Engineer: The target is an immunity protein 35 domain-containing protein from Streptomyces, or possibly one domain of it: MLSKEEALDFAAALLRRVYPEKTDSLVMVPEKCVEYAYGWAIAFDWKEHIETGDWLLSPITSVVIVPHDGGKAHFPPSVLPVDDYMHRRASGDWPPKE

The starting design is a 71-residue minibinder: NLKKEIKRLEQLIKKIERDLEYARLILNEAIRKGEKLSPRVAEYAYDSSIKLGKKREKLVYELNEAKKQLQ

A model of the two together, with the target as the first chain:
């Protein structure tokens, strides 16, 4: 079981790797992070979105998933509420079948 | 640099396309099982798909502009 602090570290590392040119814009939002049975949902945002309120400047996915089972930190699908994705993962019901 | 920006834009567009495909797969799964998506999930998928489509259009425009600068 990962602590919130450990999960934040893994999530930040993924974000710096995927968005190397946006490191100065990255804002972790620890007060919006949520723990599930499957793992942590770690919230983040971009300074430009926070400062302007322009949804076009928001991240495509504003959450990083950090599994408790030692699986890789990753982005969930943007078309499903995070609760529902995390419950599917915990029950082994991911991905959807063709 | 410009080549790195092009690669990032292509990766973001691909992520959006995969997410939109997940929306289709979830709907087909519900139909195949004879189940309705809950109203909350259905509304979320609809709203997020519209926003993803608009973000994709913006990213495609930016990608094309970046490619023009490479000639």
């Amino acid at each position: 079981m990962l602590s919130k602090e450990e999960a934040l570290d893994f999530a930040a590392a993924l974000l710096r790797r995927v968005y190397p040119e946006k490191t100065d814009s990255l804002v972790m939002v620890p007060e919006k992070c949520v723990e599930y049975a499957y793992g942590w949902a770690i919230a983040f945002d971009w300074k430009e979105h926070i400062e302007t309120g322009d949804w076009l400047l928001s991240p495509i996915t504003s959450v990083v998933i950090v599994p408790h089972d030692g699986g890789k930190a990753h982005f969930p699908p943007s078309v499903l509420p995070v609760d529902d994705y995390m419950h599917r993962r915990a029950s082994g019901d991911w991905p959807p079948k063709e | 640099n410009l080549k790195k920006e092009i690669k990032r834009l292509e990766q973001l567009i691909k992520k959006i396309e995969r997410d939109l495909e997940y929306a289709r797969l979830i709907l087909n799964e519900a139909i195949r099982k004879g189940e309705k998506l809950s109203p909350r999930v259905a509304e979320y998928a609809y709203d997020s798909s519209i926003k993803l489509g608009k973000k994709r259009e913006k990213l495609v425009y930016e990608l094309n502009e970046a490619k023009k600068q490479l000639q």

How does it sit?

Analyst: Its first helix runs past the target's Tyr19, Ile60, the Phe75–Leu80 loop and the C-terminal tail. The second lies against the target's Trp55, Leu56 and Ser78–Pro81. All structures and outcomes here come from computational assessment of the interface, not from experiment.

Engineer: Take E21Y with E29L, on the first helix. The binder's Glu21 sits near the target's like-charged Glu98, while Glu29 pairs with its Arg88 and lies near Asp93.

Analyst: The mutant comes out far behind in the prediction, with no reliable placement. Losing the salt bridge may outweigh any relief from repulsion, though either substitution could be responsible.

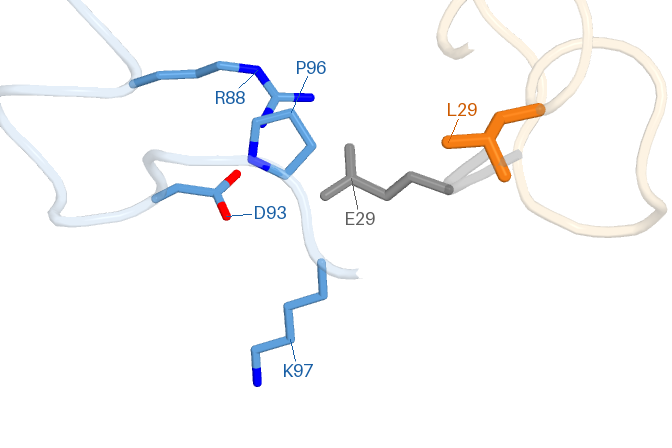
E29L overlaid on the earlier pose near target Arg88 and Asp93, with the old side chain gray, the new orange and target residues blue. Each close-up shows one of several predicted models, with close polar atoms joined by dashes; the text follows the consensus of the predictions, so the two can differ.

Engineer: On the second helix, what about V41R and Y44N? Val41 touches the target's Pro81, and Tyr44 covers Val79 through Pro81.

Analyst: The calculation strongly disfavors them, and the pose becomes uncertain. That nonpolar patch probably suits neither a charge nor a small polar group.

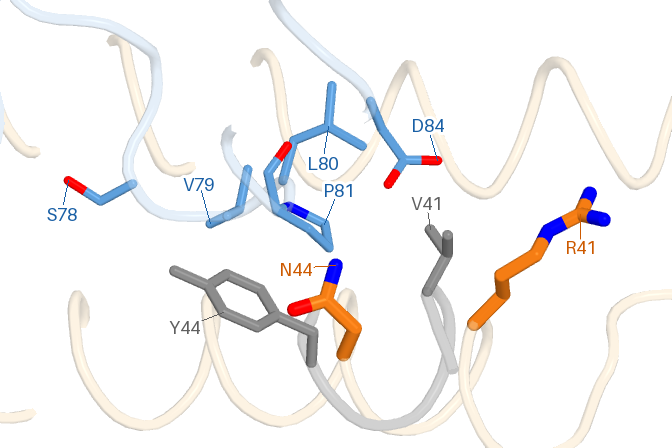
V41R and Y44N overlaid on the earlier pose by target Val79, Leu80 and Pro81.

Engineer: And Y22F with R32D? Tyr22 rests on the target's Trp94 and Pro96; Arg32 grazes Lys97 and Glu98.

Analyst: Far behind in the prediction, without a dependable pose. The tyrosine hydroxyl may matter, or Asp32 may repel the target's Glu98.

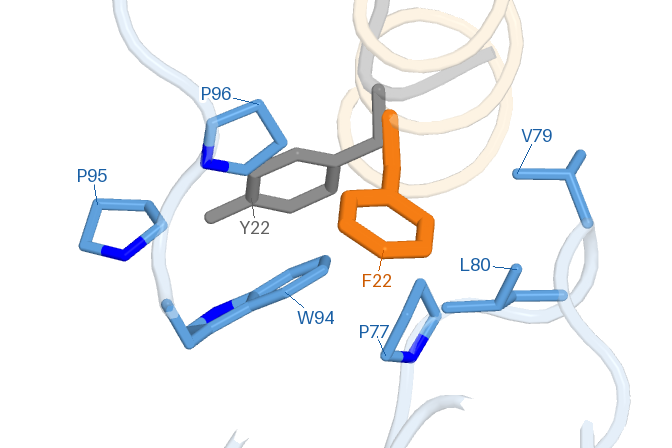
Y22F overlaid on the earlier pose by target Trp94 and Pro96.

Engineer: Consider D19N and L25F. Asp19 touches the target's Pro77 and hydrogen-bonds to Ser78's side chain and backbone. Leu25 meets its Pro96 and Glu98.

Analyst: This pair is heavily disfavored by the calculation, and its placement is unclear. Asparagine replaces an acceptor oxygen with a donor group, which could upset those bonds, though phenylalanine's bulk is also suspect.

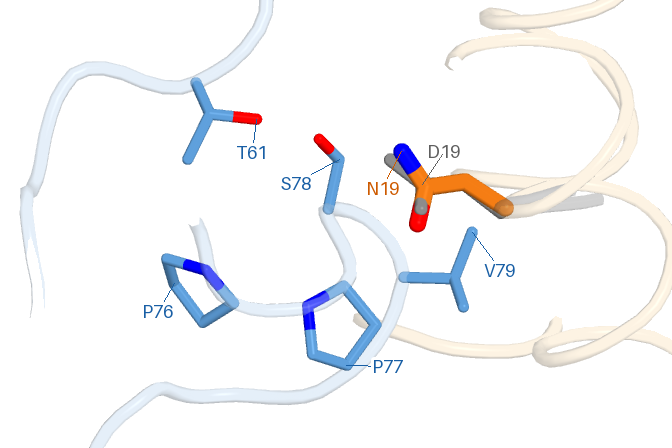
D19N overlaid on the earlier pose by target Pro77 and Ser78.

Engineer: How about K15W and I26D? Lys15 touches the target's Phe75 and hydrogen-bonds to Thr61 and Pro76's backbone; Ile26 contacts Leu80 and Pro96.

Analyst: They fall far behind in the prediction, leaving no trustworthy pose. Tryptophan probably cannot reproduce lysine's bonds, and aspartate puts charge against nonpolar groups.

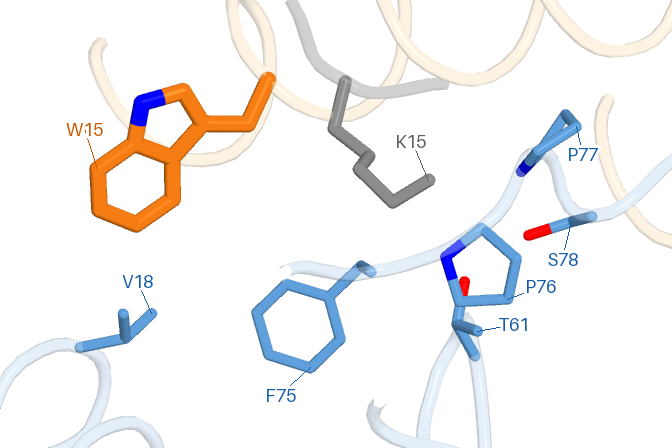
K15W overlaid on the earlier pose by target Thr61, Phe75 and Pro76.

Engineer: What of R8T with K54I? Arg8 brushes the target's Tyr19 and Glu21, and Lys54 leans on its Trp55.

Analyst: The mutant comes out ahead in the prediction and becomes the running best. Thr8 only grazes the target's Val18 and Pro20, while Ile54 keeps the Trp55 contact. A shorter residue may ease the first helix's approach, or isoleucine may suit the ring better.

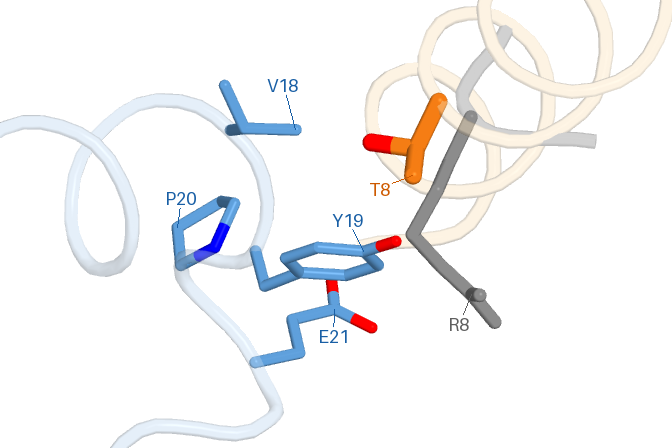
R8T beside target Val18, Tyr19, Pro20 and Glu21.

Engineer: On that background, take E5R and L12M. Glu5 lightly touches the target's Glu21; Leu12 sits against its Tyr19 and Ile60.

Analyst: The calculation favors this mutant, so both substitutions carry forward. Arg5 forms a salt bridge with the target's Glu21, and Met12 adds contact with its Lys22. The binder's Lys7 now meets Pro20, and Thr8 touches Tyr19 and hydrogen-bonds to Glu21's backbone, although Leu52 loses its packing on Ser78. Charge pairing and methionine's flexible reach may both help.

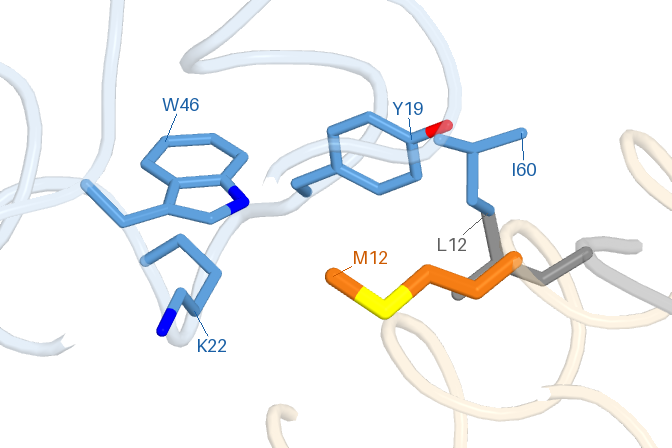
L12M beside target Tyr19, Lys22 and Ile60.

Engineer: And K4W with D19L? Lys4 contacts the target's Pro20 and Glu21, and Asp19 still holds Ser78.

Analyst: The prediction puts it far behind the running best, with no convincing pose. Leucine's side chain cannot hydrogen-bond, a plausible cause, though tryptophan may contribute.

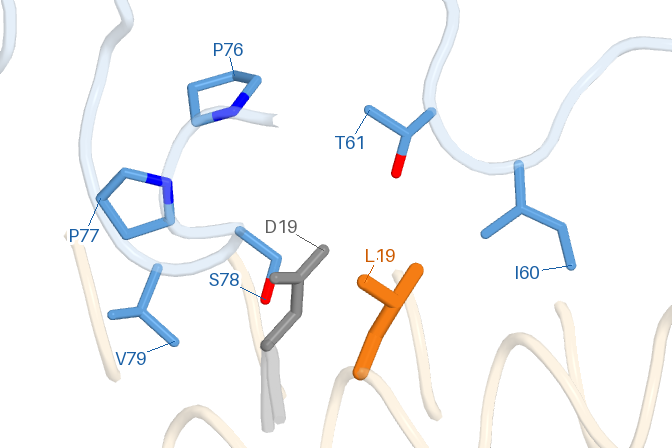
D19L beside target Pro77 and Ser78.

Engineer: What happens with D19P and Y44F? The original residues contact the target's Ser78 and Val79–Pro81, respectively.

Analyst: They are sharply disfavored by the calculation, and the pose is unresolved. Proline removes the hydrogen-bonding side chain and could kink the helix.

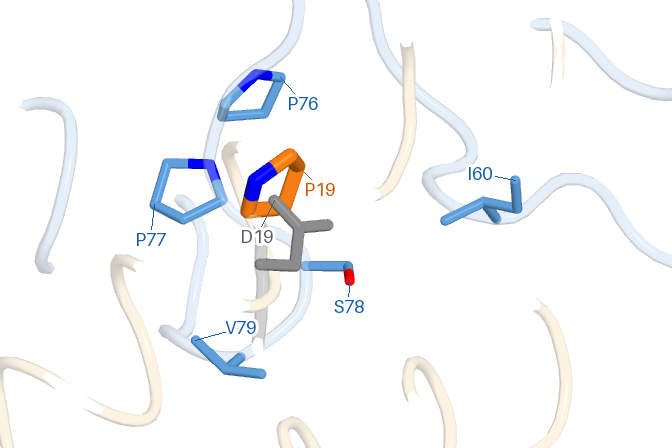
D19P overlaid on the earlier pose by target Pro77 and Ser78.

Engineer: Suppose T8R and I54K restore the starting residues. Thr8 engages the target's Tyr19 and Glu21, and Ile54 its Trp55.

Analyst: That comes out far behind in the prediction. Lys54 still touches Trp55, but Arg8 finds no lasting contact. The binder's Arg5 loses its salt bridge and Lys4 leaves Pro20, although Arg32 gains the target's Lys97. The losses cluster around position 8, suggesting that arginine is too bulky there.

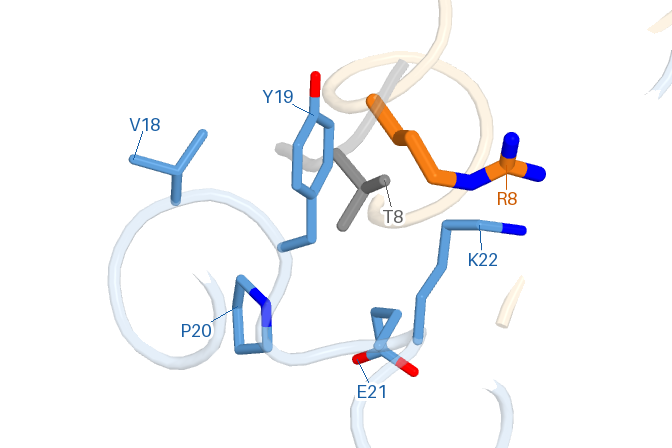
T8R beside target Tyr19, Pro20 and Glu21.

Engineer: How does Y44F fare with E43N? Tyr44 covers the target's Val79–Pro81, while Glu43 has no persistent contact.

Analyst: About level in the prediction, so the running best stands. Phe44 covers the same residues, Asn43 stays clear, and Arg32 picks up the target's Lys97. The hydroxyl looks dispensable, which points to proline in the D19P mutant.

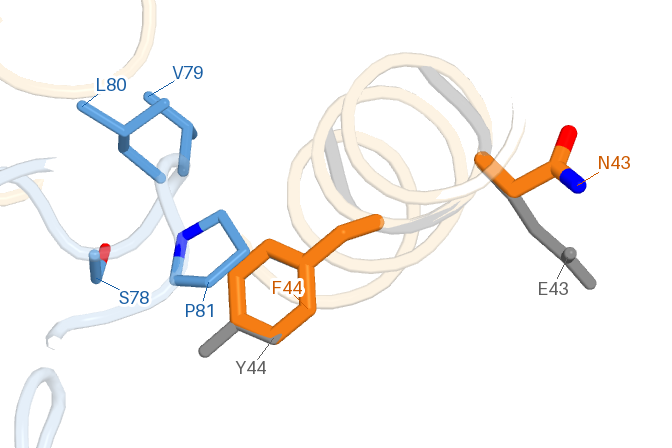
Y44F and E43N with target Val79, Leu80 and Pro81.

Engineer: Take Y22R and K51G. Tyr22 now touches the target's Pro77, Trp94 and Pro96; Lys51 lies on its Trp55.

Analyst: The calculation disfavors them by a wide margin and yields no credible pose. Arginine gives up ring packing against prolines, while glycine removes a side chain and may loosen the helix.

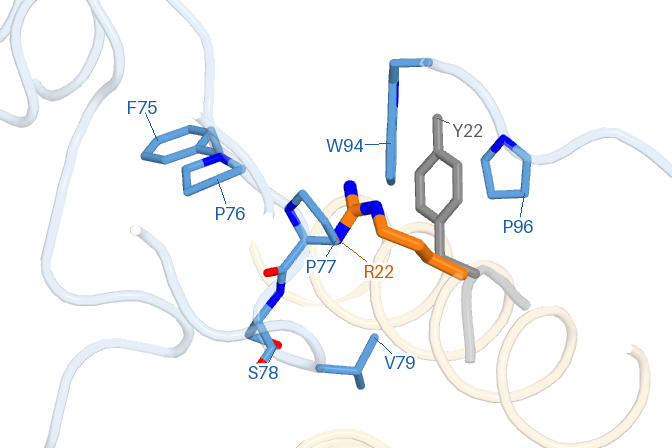
Y22R overlaid on the earlier pose by target Pro77, Trp94 and Pro96.

Engineer: What about K4D with R40K? Lys4 meets the target's Pro20 and Glu21; Arg40 touches Pro81 and pairs with Asp84.

Analyst: The calculation has no clear preference, and neither is kept. Asp4 touches the same residues, while Lys40 makes no stable contact. Neither the positive charge at 4 nor that salt bridge seems essential.

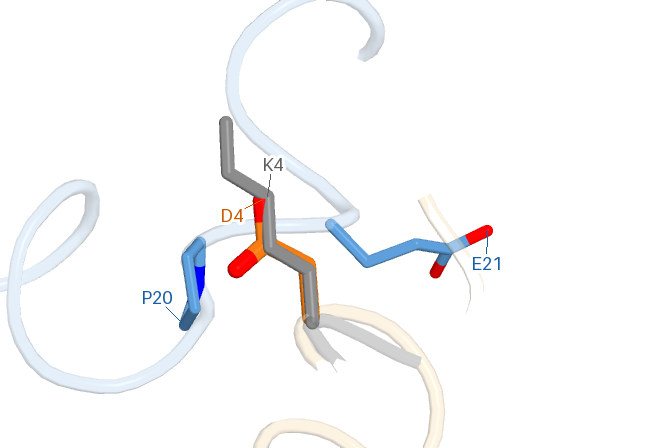
K4D beside target Pro20 and Glu21.

Engineer: And D19M with E29Q? Asp19 bonds to the target's Ser78. Glu29 pairs with Arg88 and now also meets Pro96 and Lys97, hydrogen-bonding to the latter's backbone.

Analyst: The mutant lands far behind in the prediction and cannot be placed reliably. Methionine cannot replace aspartate's hydrogen bonds, and glutamine forms no salt bridge; either loss could matter.

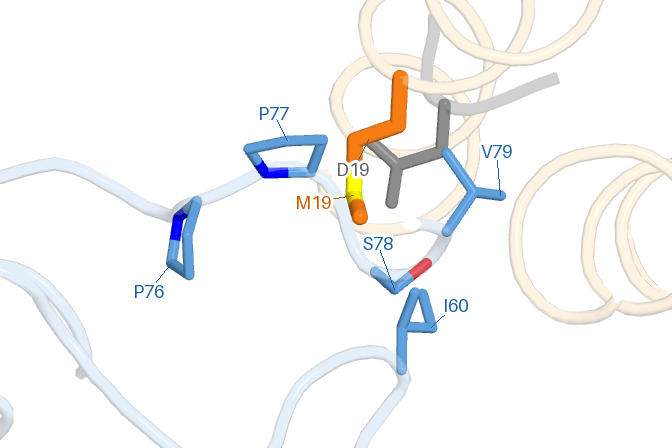
D19M overlaid on the earlier pose by target Pro77 and Ser78.

Engineer: Consider R5F and S49R. Arg5 pairs with the target's Glu21, and Ser49 skims its Val79.

Analyst: These are disfavored by the calculation. Phe5 only brushes that glutamate, Lys4 loses it, and Arg49 still skims Val79. The binder's Arg40 gains a salt bridge to Asp83 and Ser48 a hydrogen bond to Ser78's backbone, apparently too little to offset the lost pairing.

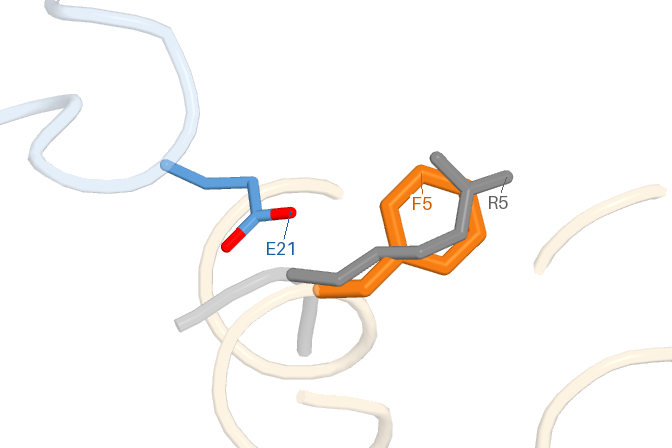
R5F beside target Glu21.

Engineer: How about R5K with T8N? Both original residues engage the target's Glu21, and Thr8 also touches its Tyr19.

Analyst: The pair comes out behind in the prediction. Lys5 holds no steady contact, and Asn8 merely grazes the target's Val18, Pro20 and Glu21. The binder's Lys7 and Gln11 lose packing on that stretch, though Arg40 gains Asp83. Positive charge alone may not suffice, or asparagine may unsettle the region.

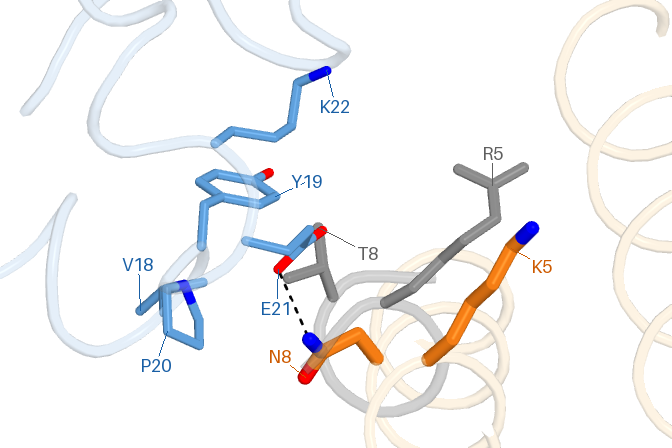
R5K and T8N beside target Val18 through Lys22.

Engineer: And V41A with L52M? Val41 now just brushes the target's Leu80 and Asp84, and Leu52 its Ile60, Ser78 and Val79.

Analyst: The calculation strongly disfavors the mutant. Ala41 still grazes Asp84, Met52 grazes Ile60 and Ser78, and the binder's Ser48 gains a hydrogen bond to Ser78's backbone. These small shifts do not explain the drop.

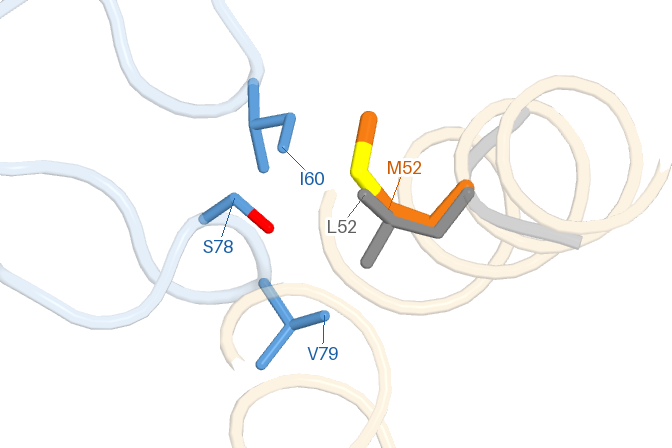
L52M beside target Ile60, Ser78 and Val79.

Engineer: Which design is best overall?

Analyst: The one carrying E5R, R8T, L12M and K54I, which comes out far ahead of the start in the prediction, with a confidently modelled interface: NLKKRIKTLEQMIKKIERDLEYARLILNEAIRKGEKLSPRVAEYAYDSSIKLGIKREKLVYELNEAKKQLQ

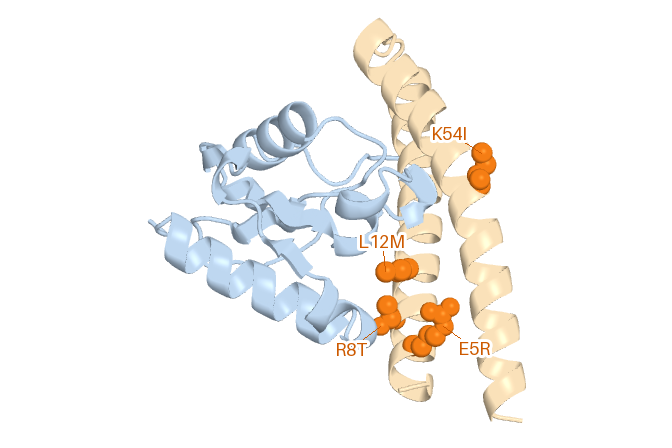
The final complex, with the target pale blue, the binder pale orange and the substituted side chains as orange spheres.

Engineer: What does this target want from a binder?

Analyst: At the target's Tyr19–Lys22 stretch, the predictions favor arginine at binder position 5 for charge pairing, compact threonine at 8 and methionine at 12. Against its central loop and tail, they favor Lys15 and Asp19 for hydrogen bonds, Tyr22, Leu25 and Ile26 for packing, and Glu29 facing Arg88. On the second helix, they favor an aromatic ring at 44 over the target's Val79–Pro81, with Lys51 and Ile54 against its Trp55. Binder positions 4, 40 and 43 look more tolerant.

Every substitution comes paired, so individual assignments remain inferences. The predictions argue against replacing the binder's Asp19, removing the charge at 29, putting arginine at 8, placing charged or small polar groups on the nonpolar patches, or changing Val41 and Leu52 together just because their contacts look slight.